# An antibody Fv against a DUF721 domain-containing protein

The target is a DUF721 domain-containing protein from Desulfobacterales, possibly a single domain of it.

Target sequence: MDHIKSIVQDVLKKYSAANKSDIFEICNIWESVVGKTIAQDSRPWKLKGNALEVRVSNASWTQQLTFLKADIIQKLNDRIGEKSIENIRFSVGHIPESS

Starting Fv: VH: QVQLQQSGAELVRPGTSVKVSCKASGYTFTYYSIQWIKQRPGQGLEWIGVILPSSGNTDYNANFKGKATLTADKSSSIVYMQLSSLTSDDSAVYFCARFDIEETYAFDYWGQGTTLTVSS VL: DVVMTQTPLSLPVSLGDQASISCSSSQSLLDDYRKRRFHWYLQKPGQSPKLLIYKVSNRASGVPDRFSGSGSGTYFTLKISRVEAEDLGVYFCSQPKVIGSTFGGGTKLEIK

The two are predicted to dock like this:
């Protein structure tokens, strides 16, 4: 617990731009928005302006999550408490295991 | 409790259209997709399409493009499926179902079904 | 498209028997198997389908523990340790997707 909090504080300090702190908040809530099944194959990794970049494990997930995009954006913004995300872009790539 | 209540059985003539309703209650209507499944007598289950009530976005099985049209009324929590240019092949039971992405990743609640009979 | 093939198509049983229903896919579900994206539904006579087993082996709410699910590769099995009258109906396997879920053809569990 204390080690994890220290790592988070160090990362926030290192990325002291406001937009970079937003990506860590989004990562923390991602699974609660999309569920465990989708989160096993998707991961937010970059917030560029108001566009969230999400890495997915394959092109099938790109299609499915694009269909859900507007709902995901709304749920994320509701949890954040402001309309900070306006779009999501998906890219296929490796999803690091974190479970 | 979560409930999907479908409109009643329909007996219609070939070449006409019909509109089936699915009223959702007991949950936040805009948080879940509603999807439609066809079951012909003695046959399995066939996925028709999906609607997101929040945005009205839809997607369809290729076999049902041009046949089925899904719409949603957020104020009444009702999804509609219109079937057009009806033939005897459209005679079936039609189910609406909710898809839960958060926990089960499955159709966790189903309507009771609407029987459609297309008779000359 | 992934074709889900169920065997047997009809399974006559006596009450109290053990029953086993199988489902195989036309394409590899290896990634889906590792992520456990496979379900079973039961449609009792005159009713709509209801979720029975989700993510290979998890029983849905209210499903008795005589039902168990398992799977390996492209092959999945549903077992009923002691069949009761309320278990009769048609069992469907399913590969879930947000867009385009697929279903097996069904296995009818019926009395001899």
């Amino acid at each position: 617990m204390d080690h994890i909090k220290s790592i988070v504080q160090d990362v926030l300090k290192k990325y002291s731009a406001a937009n970079k702190s937003d990506i860590f908040e989004i990562c923390n809530i991602w699974e609660s928005v999309v569920g465990k099944t989708i989160a096993q194959d998707s991961r937010p990794w970059k917030l560029k302006g108001n566009a969230l970049e999400v890495r997915v494990s394959n092109a099938s997930w790109t299609q499915q999550l694009t269909f859900l995009k507007a709902d995901i954006i709304q749920k994320l913004n509701d949890r954040i408490g402001e309309k900070s995300i306006e779009n999501i872009r998906f890219s296929v790539g490796h999803i690091p295991e974190s479970s | 409790q979560v409930q999907l209540q479908q409109s009643g059985a329909e007996l219609v003539r070939p070449g006409t259209s019909v509109k089936v309703s699915c009223k959702a209650s007991g949950y936040t209507f805009t948080y879940y997709s509603i999807q439609w499944i066809k079951q012909r007598p003695g046959q399995g289950l066939e996925w028709i399409g999906v609607i997101l009530p929040s945005s009205g976005n839809t997607d369809y099985n290729a076999n049902f493009k041009g046949k089925a049209t899904l719409t949603a009324d957020k104020s009444s929590s009702i999804v509609y499926m219109q079937l057009s240019s009806l033939t005897s092949d459209d005679s079936a039971v039609y189910f609406c179902a909710r898809f839960d992405i958060e926990e089960t990743y499955a159709f966790d609640y189903w309507g009771q079904g609407t029987t459609l009979t297309v008779s000359s | 498209d992934v074709v889900m093939t169920q065997t047997p198509l009809s399974l006559p049983v006596s009450l109290g028997d053990q029953a086993s229903i199988s489902c195989s896919s036309s394409q590899s579900l290896l990634d889906d198997y590792r992520k456990r994206r496979f379900h079973w539904y039961l449609q009792k006579p005159g009713q709509s389908p209801k979720l029975l087993i989700y993510k290979v082996s998890n029983r849905a709410s209210g499903v008795p523990d005589r039902f168990s699910g398992s799977g390996s590769g492209t092959y999945f099995t549903l077992k009923i340790s002691r069949v009761e009258a309320e278990d009769l109906g048609v069992y469907f396997c399913s590969q879930p997707k947000v867009i385009g879920s697929t279903f097996g053809g069904g296995t009818k569990l019926e009395i001899k």

HC and LC mark the antibody's heavy and light chains, each numbered sequentially. All structures and binding outcomes here are computer predictions, not measurements.

The starting design sits across two largely helical stretches of the target. HC V50, L52 and D59 and LC V98 and I99 surround target F67, while HC S54 hydrogen-bonds to target D71 and HC Y31 meets target K75. On the other stretch, HC I101 and Y105 cover target I38, and LC R37 forms a salt bridge with target D41. This design is the first lead.

## Around target F67 and Q64

HC N57Y comes out far behind the starting design in the prediction. The asparagine only grazes target F67, and the mutant cannot be placed reliably. There may be too little room here for a ring.

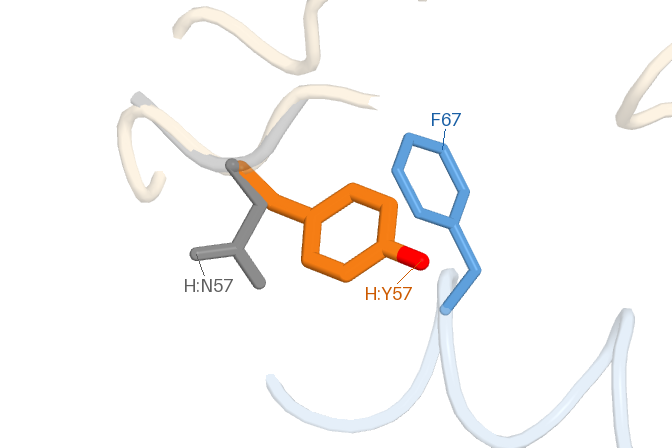
HC N57Y beside target F67, overlaid on the earlier pose, with the old side chain gray, the new one orange and target residues blue. In every panel, a dashed line is a polar contact in that particular model; some don't hold up in repeat predictions, and the text doesn't count them.

HC Y105H with LC D31I/K35L/V98F also falls far behind, with no dependable pose. In the lead, HC Y105 lies against target T37, I38 and W61 and hydrogen-bonds to Q64, while LC V98 fits against target Q64, F67 and L68. Resizing either could disrupt this area, but no single mutation can be blamed.

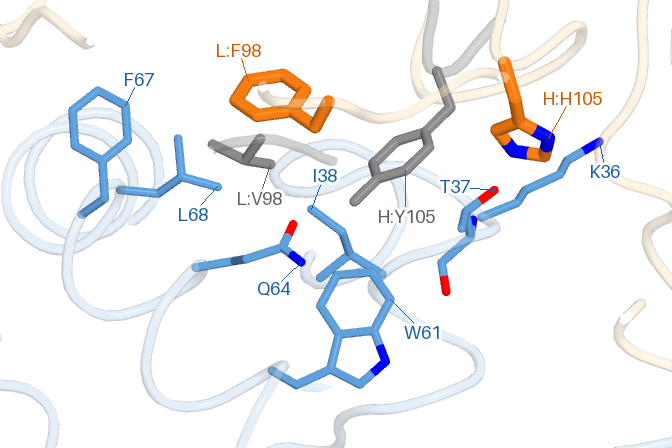
LC V98F and HC Y105H near target T37, I38, W61, Q64, F67 and L68.

For HC T30S/Y31D/L52G with LC I99D, the prediction is again far behind, and the binding mode is uncertain. Glycine removes the side chain covering target F67 and L68, and aspartates replace residues that touch target K75 and F67. Lost nonpolar surface is a plausible cause.

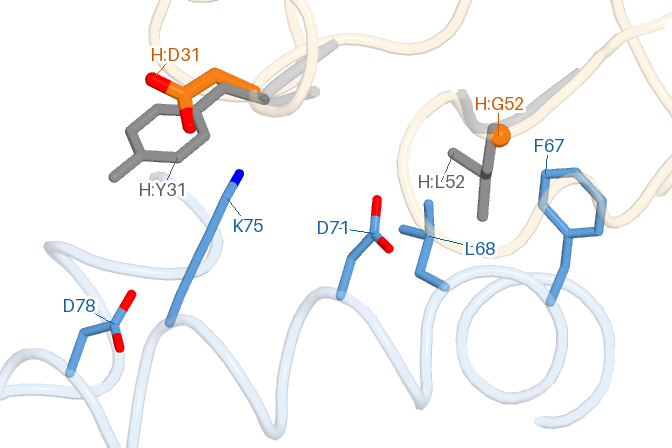
HC Y31D/L52G overlaid on the earlier pose, near target F67, L68, D71 and K75.

HC L52I/Y105K with LC K55R/I99W finishes far behind the current lead. The mutations reshape contacts with target F67, alter the LC side chain that hydrogen-bonds to target T37, and put a charge where a ring met target I38 and W61. Without a credible complex, these effects cannot be separated.

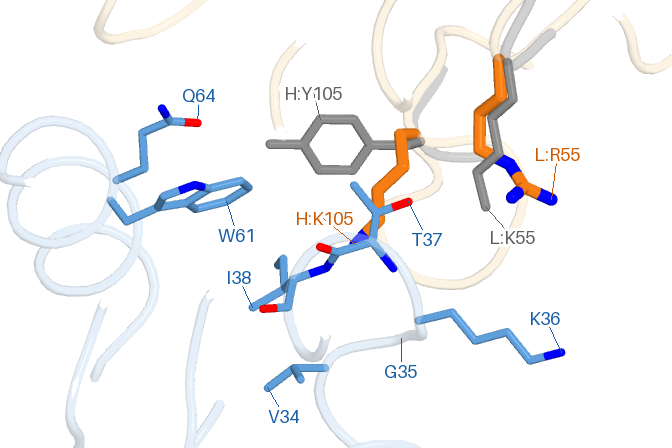
HC Y105K and LC K55R overlaid on the earlier pose, near target T37, I38, W61 and Q64.

HC L52F alone comes out far behind, and the prediction settles on no pose. Leucine nestles against target F67 and L68. Phenylalanine is also hydrophobic, so its broad, rigid shape is the likelier problem.

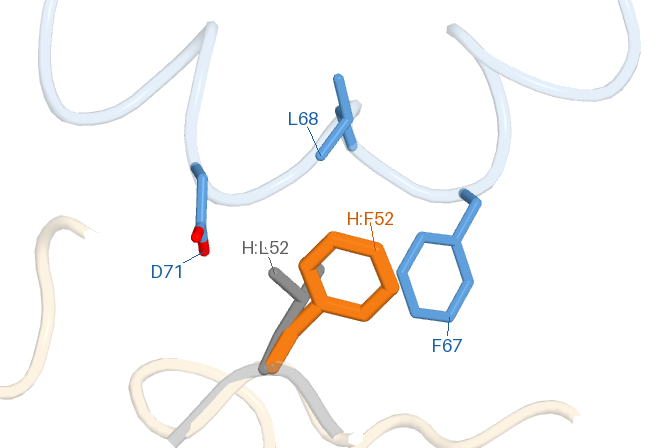
HC L52F overlaid on the earlier pose, beside target F67, L68 and D71.

## HC CDR3 and the surface near target V34

HC E102N lands behind the lead in the prediction, with its placement unresolved. The glutamate only brushes target S32, V33, G35, K36 and K75. Its charge may complement those lysines at a distance, although such faint contacts explain little.

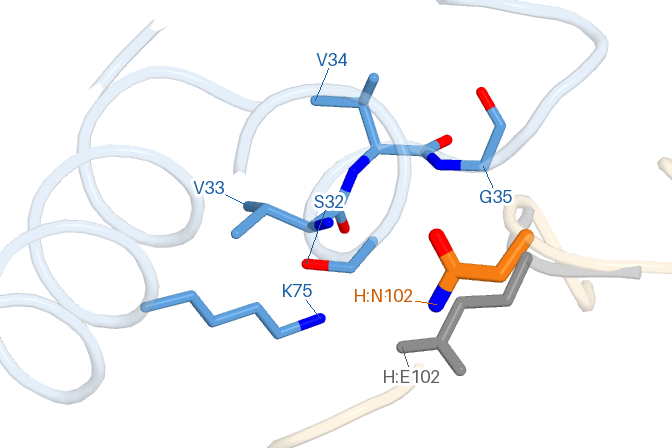
HC E102N overlaid on the earlier pose, near target S32, V33, V34, G35 and K75.

Next, HC I101N comes out behind and likewise lacks a trustworthy pose. Isoleucine rests on target V34 and I38, nonpolar side chains that offer an amide no hydrogen-bonding partner. That mismatch probably contributes.

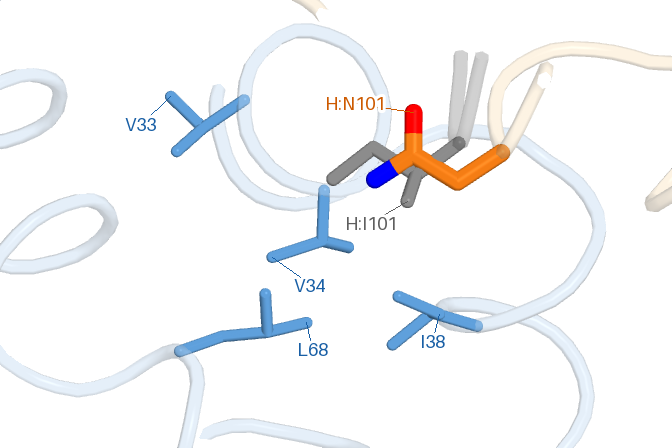
HC I101N near target V33, V34, I38 and L68.

## HC CDR1 and the region of target D71

HC F29D comes out ahead in the prediction. Neither side chain keeps contact with the target, so the effect appears indirect, perhaps through loop shape. HC Y31 now leans on target D71, and LC R37 gains hydrogen bonds to target Q40 and the T37 backbone, while HC I101 leaves target V34 and I38. This design becomes the current lead.

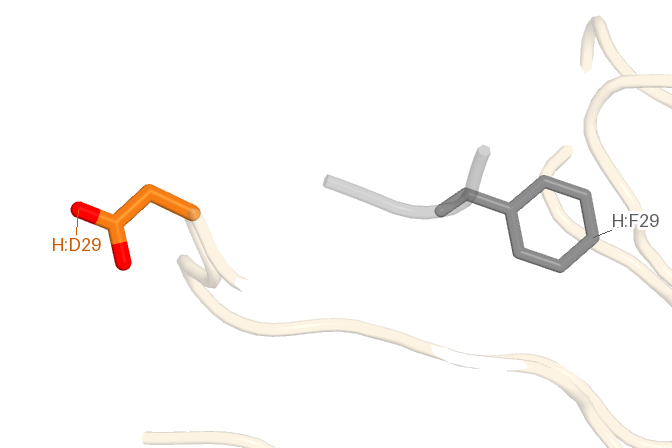
HC F29D with the old binder overlaid on the new pose and no target residue close enough to draw.

Adding HC Y31F moves the design ahead again. Tyrosine touches target D71 and K75 and hydrogen-bonds to D71. Phenylalanine gives up that bond but also reaches target L68 and I72. Losing the hydroxyl seems to let the ring settle onto more hydrophobic surface, and the mutation is carried forward.

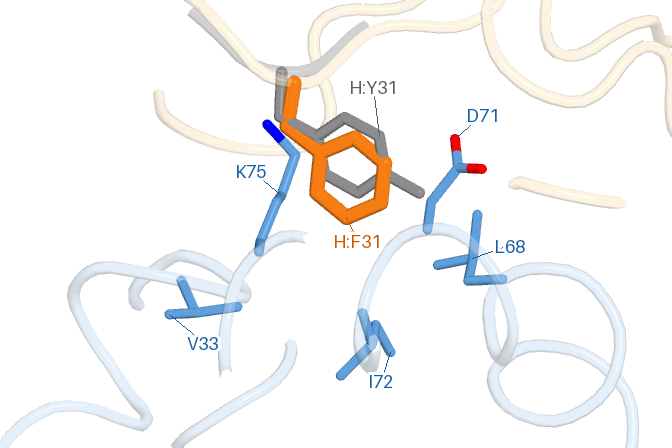
HC Y31F among target V33, L68, D71, I72 and K75.

HC S54T comes out about level with the current lead. Both hydroxyls hydrogen-bond to target D71, which suggests that the extra methyl matters little. LC K35 gains contact with target D41 without a clear benefit, and serine stays.

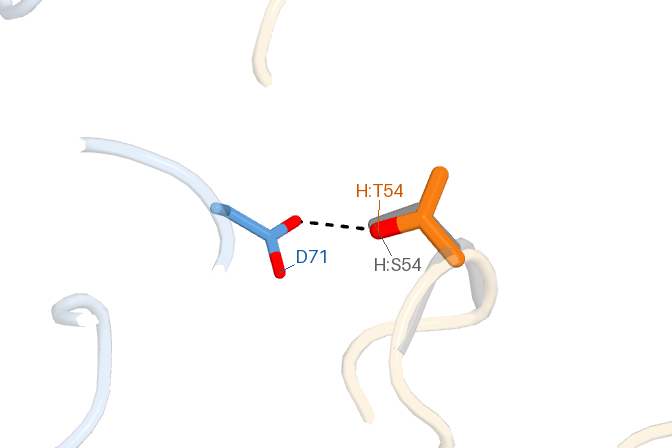
HC S54T beside target D71.

## The LC loops and their HC neighbors

HC N57W with LC R37I/K97Q/V98E drops far behind in the prediction and gives no reliable complex. In the current lead, HC N57 hydrogen-bonds to the target F67 backbone, and LC K97 touches target Q64. Tryptophan may crowd the first site, while glutamate at LC 98 would put a charge against target F67 and L68. The individual costs are unknown.

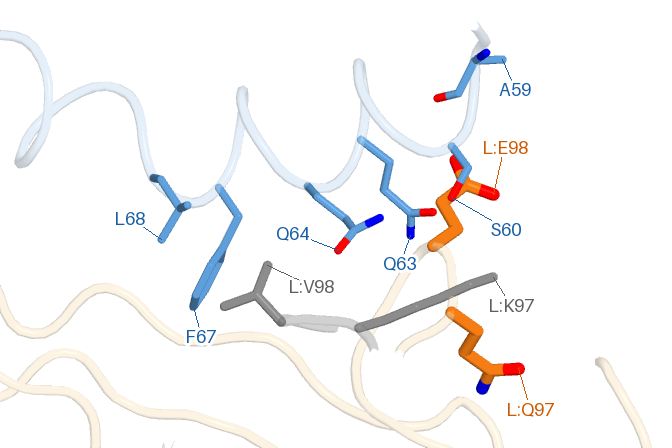
LC K97Q/V98E overlaid on the earlier pose, near target Q63, Q64, F67 and L68.

LC Y33F leaves the prediction essentially unchanged. Neither ring has a lasting target contact, so the hydroxyl appears dispensable. The lead remains the same.

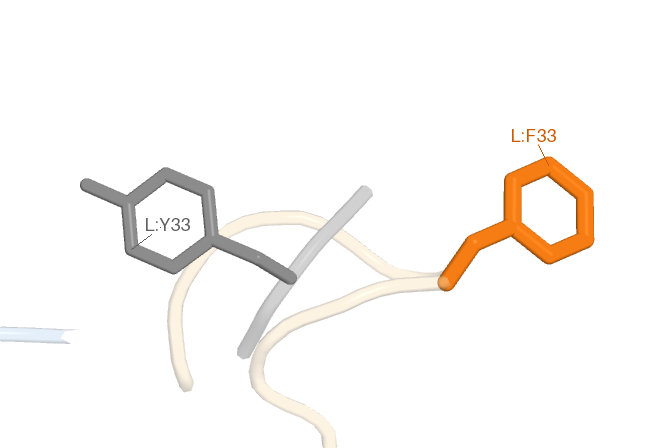
LC Y33F with the old binder overlaid on the new pose and no target residue near enough to show.

HC F31I/S54D/Y105V with LC I99T comes out far behind. The pose shifts, and HC 31 and I101 both lose target L68. Aspartate at HC 54 replaces a hydrogen bond to target D71 with a nearby like charge. Valine at HC 105 keeps only target T37, and threonine at LC 99 keeps target F67 but loses Q63. Repulsion and thinner packing probably both contribute.

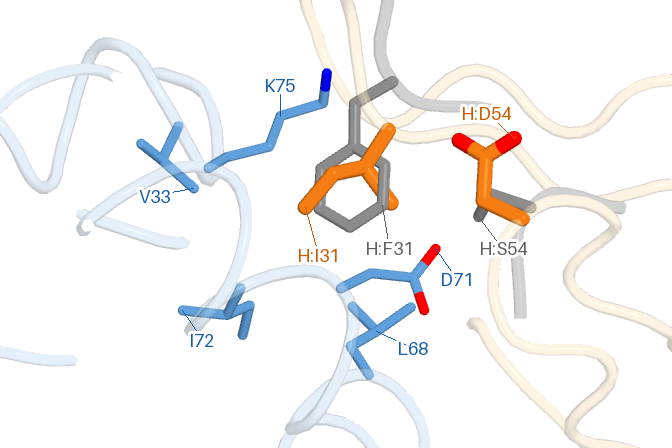
HC F31I/S54D near target L68, D71, I72 and K75.

HC L52M with LC D32E/Y33F/I99V pulls ahead in the prediction and becomes the current lead. Methionine keeps target F67 and L68 and extends to D71, perhaps because it can bend to fit. LC E32 hydrogen-bonds to target W61, though it also lies near the like charge of target D41. LC V99 retains target F67 but drops Q63. Elsewhere, HC F31 reaches target V34 and LC K35 meets target D41. LC Y33F was neutral alone, but the gain cannot be assigned to any one mutation.

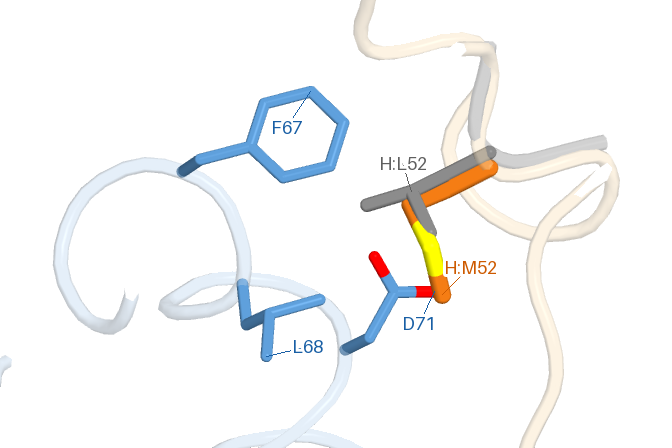
HC L52M beside target F67, L68 and D71.

HC F31H/N57M/Y105W with LC V99F ends up far behind that lead, with no convincing pose. A more polar ring replaces the phenylalanine against target V34, L68 and I72, and methionine cannot make asparagine's side-chain hydrogen bond. Larger rings also arrive beside target W61 and F67. Any of these could be responsible.

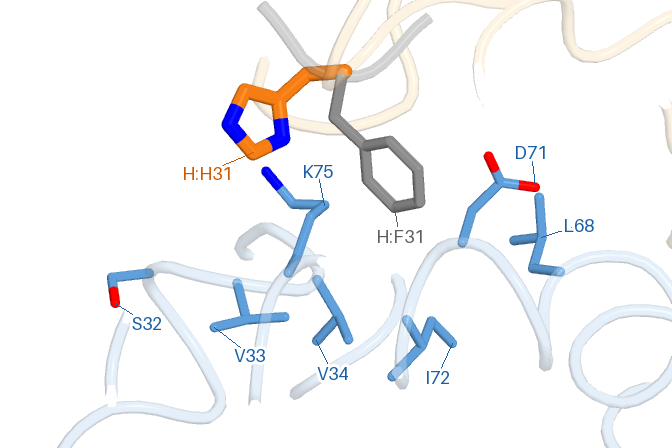
HC F31H overlaid on the earlier pose, near target V34, L68, D71, I72 and K75.

## What the target asks of a binder

The best design carries HC F29D/Y31F/L52M and LC D32E/Y33F/I99V. It comes out far ahead of the start in the prediction, with a confidently modelled interface.

Final Fv: VH: QVQLQQSGAELVRPGTSVKVSCKASGYTDTFYSIQWIKQRPGQGLEWIGVIMPSSGNTDYNANFKGKATLTADKSSSIVYMQLSSLTSDDSAVYFCARFDIEETYAFDYWGQGTTLTVSS VL: DVVMTQTPLSLPVSLGDQASISCSSSQSLLDEFRKRRFHWYLQKPGQSPKLLIYKVSNRASGVPDRFSGSGSGTYFTLKISRVEAEDLGVYFCSQPKVVGSTFGGGTKLEIK

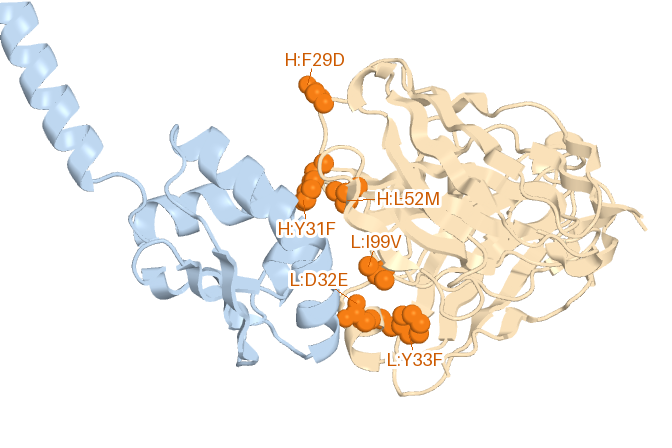
The final complex, with the target pale blue, the binder pale orange and side chains that differ from the start as orange spheres.

The predictions favor close nonpolar cover of target F67, L68 and I72. That means phenylalanine at HC 31, leucine or methionine at HC 52, and modest aliphatic side chains at LC 98 and 99. Isoleucine is preferred to asparagine at HC 101. Away from the contact surface, aspartate is favored over phenylalanine at HC 29.

Around this patch, the favored designs supply polar partners: a small hydroxyl at HC 54 for target D71, asparagine at HC 57 for the target F67 backbone, and LC K35 and R37 for target D41. They also keep HC E102, and HC Y105 against target W61 and Q64, although that tyrosine was only ever changed alongside other residues.

The predictions argue against aromatic rings at HC 52 or 57. On the weaker evidence of combined mutations, they also discourage bulky or acidic residues at LC 98 and 99, and a negative charge facing target D71.